# Pairing a minibinder with a strand of SecB

The target is the protein-export chaperone SecB from an unclassified Sphaerochaeta: MGIPIKNIFITELSFQRAPEVSTPLKYSFKVQIGSSVDEDKKTAQVNLKLELSETTKKEVTLTCCMIGLFDITEKDEMPISLDEFLSINAPALVFPYLRETVTNITLHSGINPIFIPTINFKEIRDKKQEEAPDKSKE

The starting binder has 69 residues: GKWGSNFSFEIEFEIASDLADKKEEIDEALAKALKKINFDPDRPEQVAELIYELDNGEEIYVRVIIRFN

The site follows the target strand from Lys26 to Ser35, takes in a loop bearing Phe115, Pro117, Thr118 and Ile119, and continues onto the helix containing Ile124 and Lys127. The binder's first strand pairs with the target strand through backbone hydrogen bonds, while its first helix lies against the loop. All structures and effects on binding described here are computed, not measured.

## 1. F9G

Phe9, in the binder's first strand, pairs with target Val31 and packs against Val31, Ile119 and Ile124. With F9G, predicted binding falls below that of the starting design, which is retained. The mutant cannot be placed reliably on the target. Glycine probably both empties a hydrophobic site and loosens the strand.

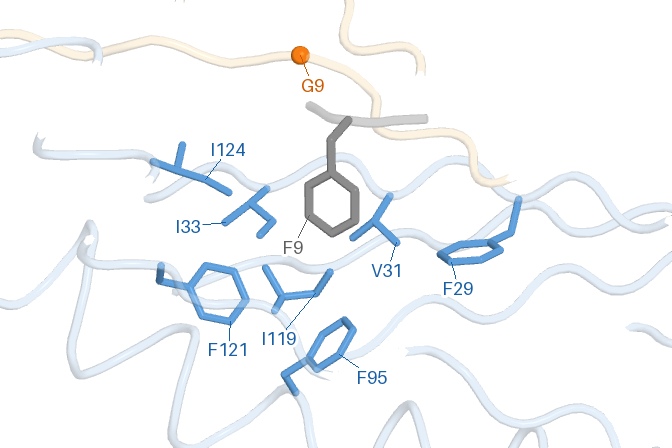
F9G laid onto the earlier pose, with the old side chain gray, the new residue orange and target residues, including Val31, Ile119 and Ile124, blue. Throughout, dashed lines are the polar contacts of just the one model drawn; the text follows the consensus of the predictions, so the two can differ.

## 2. F13M/I15M/L34I/I37L

In the binder's first strand, Phe13 rests on target Tyr27 and Phe29, and Ile15 grazes Leu25. Binder Leu34, in the helix, and Ile37, just beyond it, brush the target helix around Lys127. The four swaps are a predicted improvement, and the mutant becomes the best design so far.

The strand pairing slides by two residues: binder Met13 now pairs with target Phe29, Met15 with Tyr27, and Phe9 with Ile33. Binder Ile34 meets target Glu123 and Ile124, and Leu37 meets Lys127. The new register may seat both strand and helix better, though no single swap can be credited.

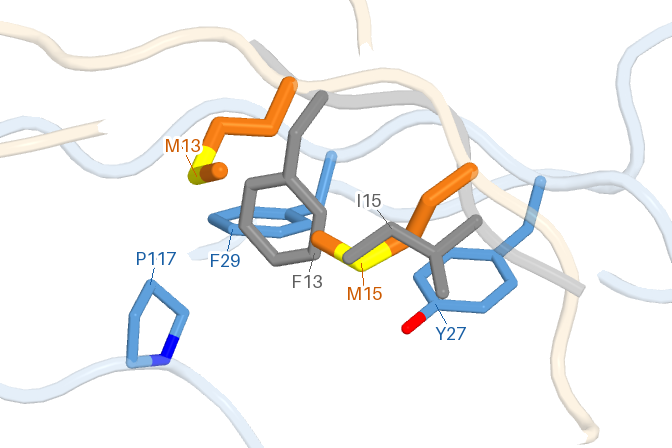
F13M/I15M beside target Tyr27, Phe29 and Pro117, with the old binder laid onto the new pose.

## 3. S8Q

Ser8, in the binder's first strand, only skims target Ile33. With S8Q, computed binding comes out stronger, and the swap is kept. The glutamine makes just glancing contact with target Ile33 and Gly34, which does not explain the gain.

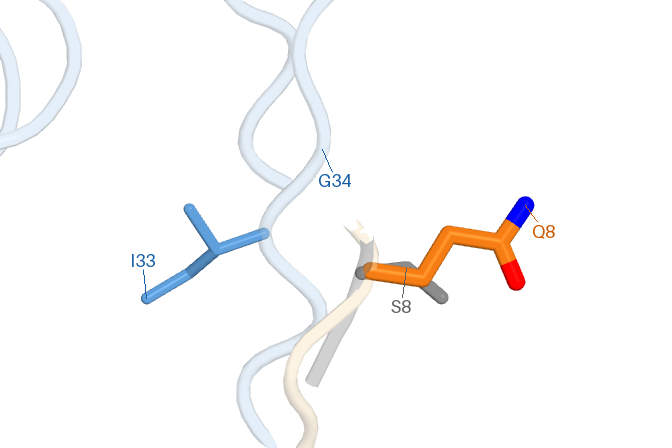
S8Q beside target Ile33 and Gly34.

## 4. A20E

Ala20, in a binder loop, leans on target Phe115. For the A20E mutant, modelled association is on par with the best design so far, and alanine stays. Glutamate keeps the same contact, suggesting room for a longer, charged side chain but little use for it.

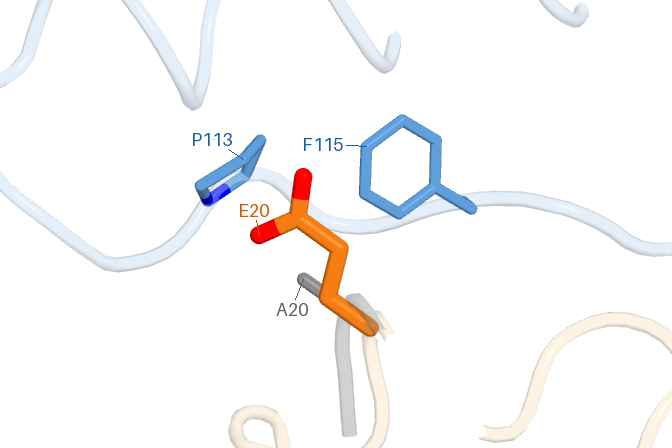
A20E near target Pro113 and Phe115.

## 5. L30F

Leu30, on the binder helix, sits against target Pro117. In the model, L30F appears to leave the binder worse at binding, so leucine remains. The ring touches target Pro117 and Ile119, but the strand slips toward its original register and binder Glu10 loses its salt bridge to target Lys30. The added bulk may be incompatible with the newer pairing.

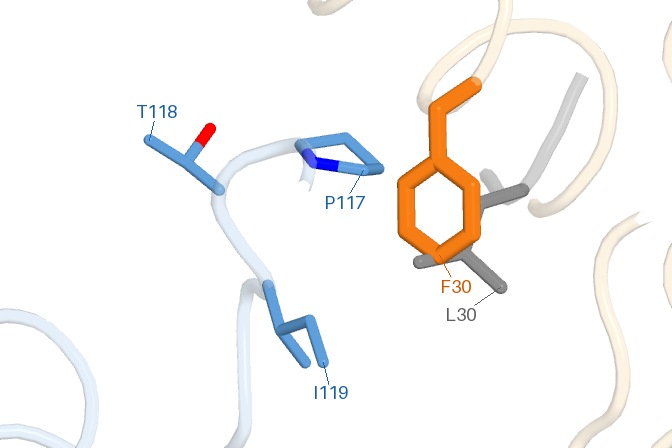
L30F beside target Pro117, Thr118 and Ile119.

## 6. S17E

Binder Ser17, in the loop after the first strand, nestles against target Leu25 and Tyr27, bonding to the Leu25 backbone through both its own backbone and its hydroxyl. Under S17E, the interface is expected to become far weaker, and the swap is dropped.

Glutamate keeps the backbone pairing and bonds to target Asn112, but cannot replace the hydroxyl as a donor. Farther away, binder Phe7 loses its pairing with target Ser35. A small hydrogen-bond donor seems to suit this corner.

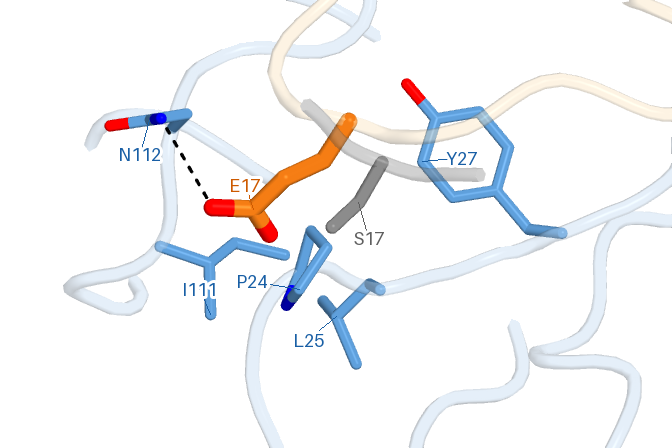
S17E among target Leu25, Tyr27 and Asn112.

## 7. S5P/M13K/E14S/A31V

Binder Met13 lies on target Phe29 and Pro117, and its neighbor Glu14 on target Lys26, Ser28 and Thr55. The binder's loop residue Ser5 grazes target Ser35 and Ser36, and its helical Ala31 grazes target Glu123. Together the swaps send predicted binding far down, and none is kept.

The strand is displaced, pairing binder Pro5 with target Ile33 and Lys13 with Leu25, while binder Ser14 and Val31 find no stable partner. A charge at hydrophobic position 13 is a plausible cause, but it is not tested alone.

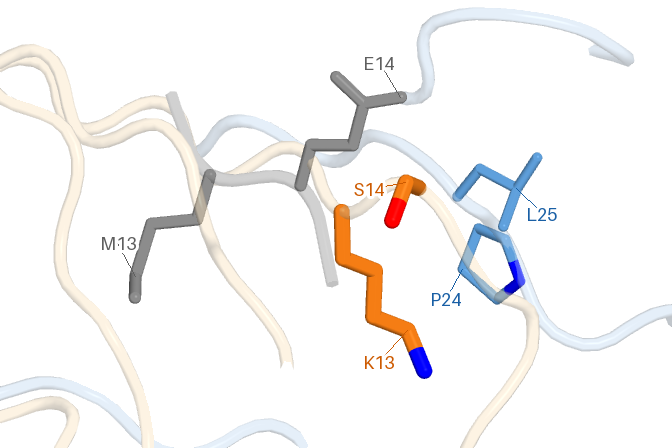
M13K/E14S near target Pro24 and Leu25, with the old binder laid onto the new pose.

## 8. D27T

Asp27, on the binder helix, hydrogen-bonds to the backbone of target Thr118. D27T is a predicted step back from the best design so far and is discarded. Threonine only brushes target Phe115, Pro117 and Thr118, and the bond disappears. The carboxylate probably fastens the helix to this loop in a way the shorter hydroxyl cannot.

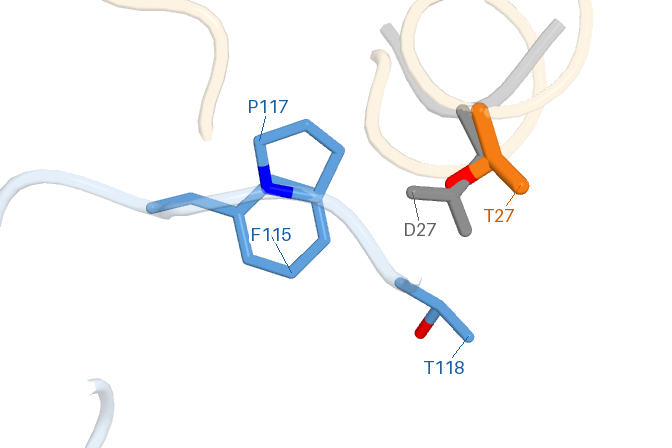
D27T beside target Phe115, Pro117 and Thr118.

## 9. E14L

Glu14, in the binder's first strand, contacts target Lys26, Ser28 and Thr55. With E14L, modelled binding comes out weaker, so glutamate stays. Of those partners, leucine retains only Thr55. A patch of lysine and hydroxyl groups likely prefers an acid to a hydrocarbon.

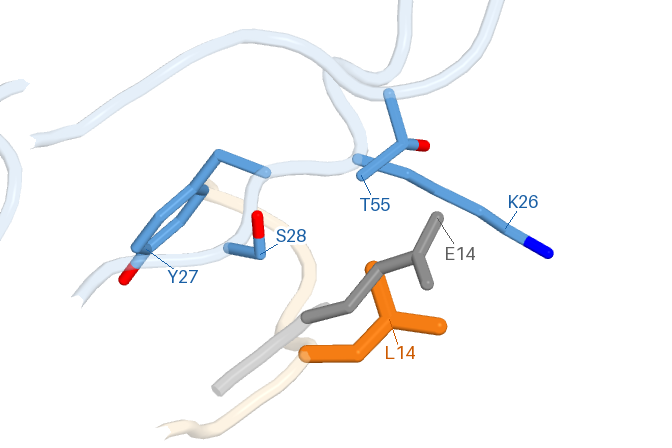
E14L near target Lys26, Ser28 and Thr55.

## 10. F9L

Binder Phe9 now pairs with target Ile33 and lies among Ile33, Ile119 and Ile124. For the F9L mutant, predicted association is favored over the best design so far, and the swap is carried forward.

Leucine keeps the pairing and the packing on target Ile33 and Ile119. Binder Glu10 trades its salt bridge with target Lys30 for a hydrogen bond to Gln32, and binder Phe39 gains a backbone bond to target Glu131. Taken with F9G, this suggests that the position needs hydrophobic bulk but no ring.

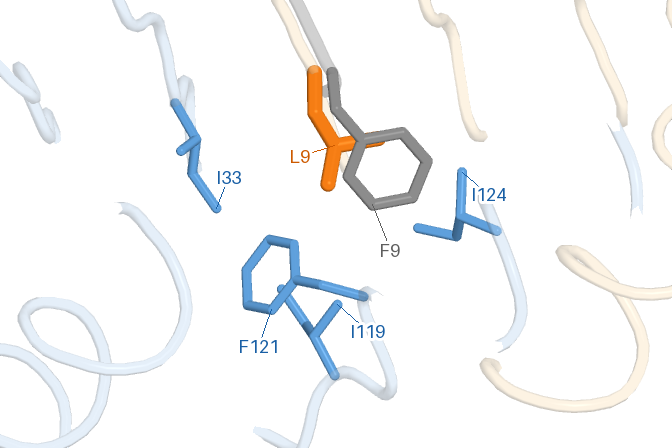
F9L among target Ile33, Ile119, Phe121 and Ile124.

## 11. S5P

Ser5, in the binder's opening loop, lightly touches target Ser35 and Ser36. In the model, S5P alone leaves binding no better or worse, and it is not adopted. Proline makes the same faint contacts, so the loss in mutant 7 probably involves the other swaps.

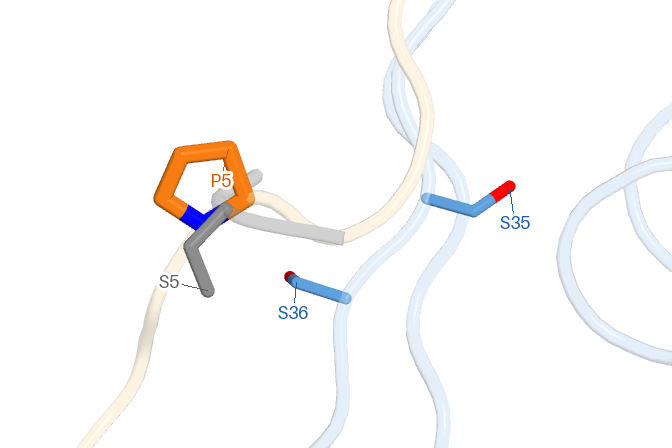
S5P beside target Ser35 and Ser36.

## 12. G4L/S5D/L9V/A20S

Binder Gly4 and Ser5 skim target Ser35 and Ser36, binder Leu9 rests on target Ile33 and Ile119, and binder Ala20 now has no lasting contact. Under these swaps, the interface is expected to be neither stronger nor weaker, and the best design so far stands.

Binder Val9 keeps its backbone pairing but packs against target Ile124, and binder Ser20 meets target Phe115. Binder Leu4 and Lys2 pair with target Val37 and Glu39, while binder Phe39 loses contacts with target Lys127 and Glu131. Gains and losses may cancel.

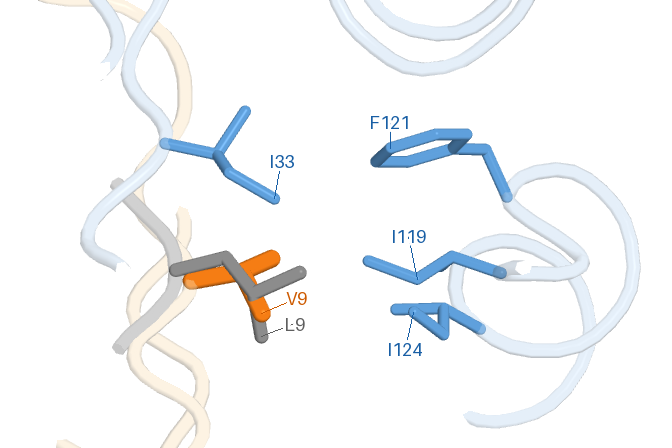
L9V among target Ile33, Ile119 and Ile124.

## 13. G4N/K35R

Gly4, in the binder's opening loop, grazes target Ser35 and Ser36, and Lys35, on its helix, makes a backbone hydrogen bond to target Lys127. G4N/K35R raises predicted binding, and both swaps are kept. Binder Asn4 has no steady partner, Arg35 preserves the existing bond, and Phe68 gains contact with target Arg125. These changes do not clearly explain the gain or assign it to either swap.

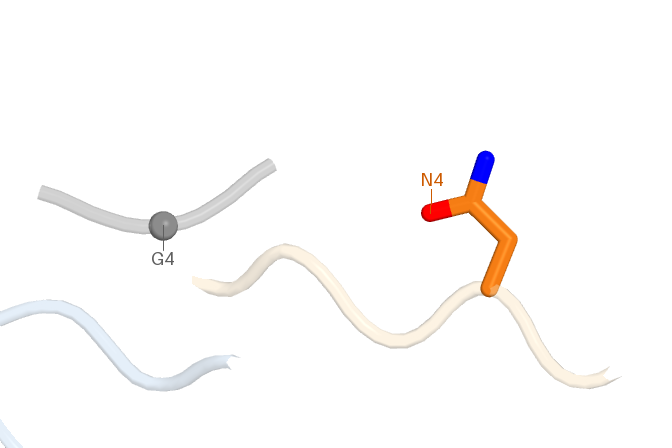
G4N with the old binder laid onto the new pose and no target residue near enough to draw.

## 14. A31L/N38K

Ala31, on the binder helix, has no persistent contact, and binder loop residue Asn38 just reaches target Glu131. A31L/N38K is a computed regression and is set aside. The leucine and lysine merely brush target Glu123 and Glu131, respectively. Binder Arg35 gains a salt bridge to target Glu123, but binder Phe68 leaves target Ile124, which may be the costlier change.

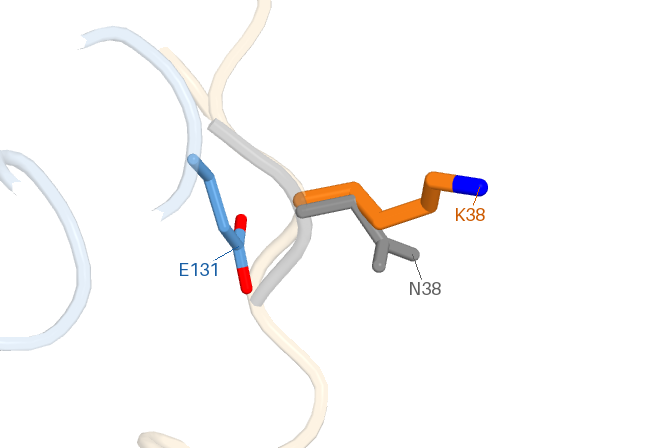
N38K beside target Glu131.

## 15. Q46L

Gln46, in the binder's second strand, makes no steady contact with the target. With Q46L, predicted binding comes out weaker, and glutamine is retained. Leucine packs against target Lys127 and Glu131, but hydrogen bonds from binder Glu10, Asp27 and Leu37 to target Gln32, Thr118 and Lys127 are lost. The added packing apparently fails to repay them.

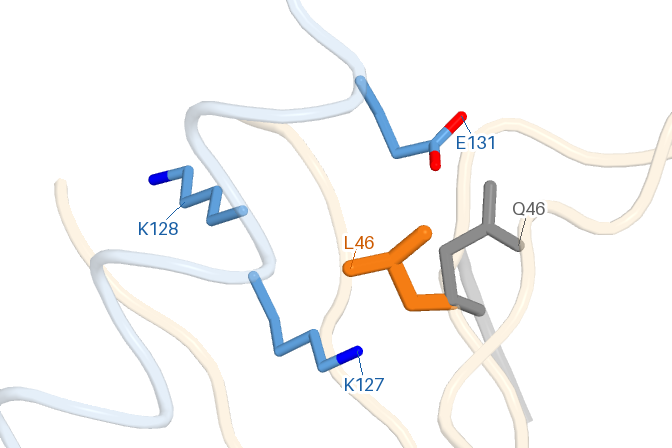
Q46L near target Lys127, Lys128 and Glu131.

## 16. F7Q/F68L

Phe7, in the binder's first strand, pairs with target Ser35 and touches Ser87 and Phe121. Phe68, in its third strand, covers target Ser87, Ile124, Arg125 and Lys128. For the double mutant, modelled association is disfavored, and both rings stay.

Binder Gln7 loses the strand pairing, and Leu68 holds only target Lys128. The rings probably cover this surface better than their replacements, though their contributions cannot be separated.

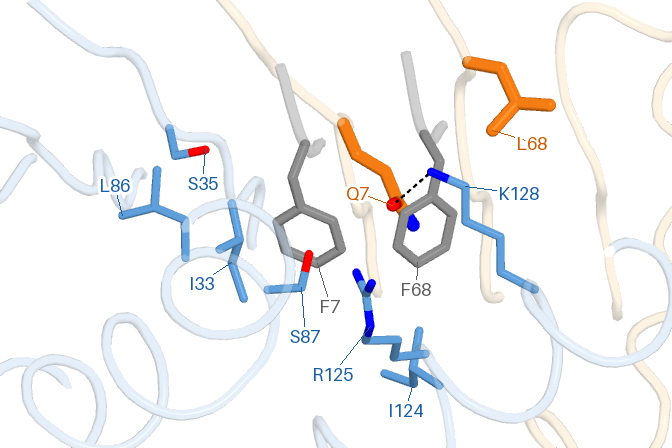
F7Q/F68L among target Ser35, Ser87, Ile124, Arg125 and Lys128.

## What SecB asks of a binder

The best design overall is mutant 13, which carries G4N/S8Q/F9L/F13M/I15M/L34I/K35R/I37L and is predicted to bind far better than the start, with a confidently modelled interface.

Its sequence is: GKWNSNFQLEIEMEMASDLADKKEEIDEALAKAIRKLNFDPDRPEQVAELIYELDNGEEIYVRVIIRFN

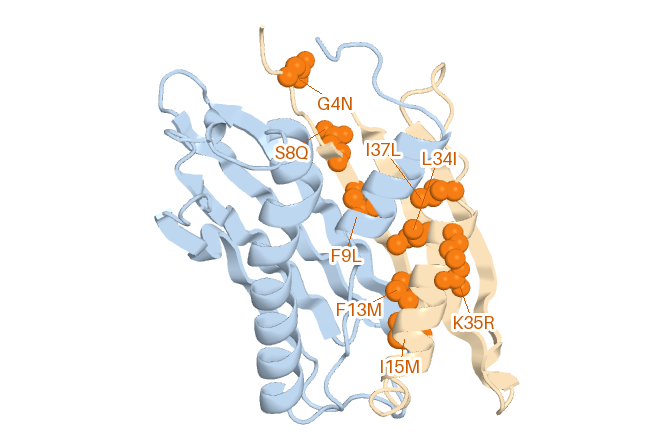
The final complex, with the target pale blue, the binder pale orange and side chains that differ from the start as orange spheres.

The predictions favor a binder whose residues 7, 9, 11, 13, 15 and 17 pair with target Ser35, Ile33, Val31, Phe29, Tyr27 and Leu25. The first five are hydrophobic, with leucine preferred to phenylalanine at 9, and the run ends in a small hydrogen-bond donor, Ser17. On the strand's other face, binder Glu10 and Glu14 meet the target's lysines and polar side chains. On the binder helix, the favored residues are Asp27, bonded to target Thr118, and Leu30, against target Pro117. Binder Phe7, Phe39 and Phe68 cover the target's helical surface.

The predictions argue against glycine at binder position 9, leucine at 14 or 46, glutamate at 17, threonine at 27, phenylalanine at 30, and removing the rings at 7 and 68 together. New contacts are not expected to help when they cost the strand register or established hydrogen bonds.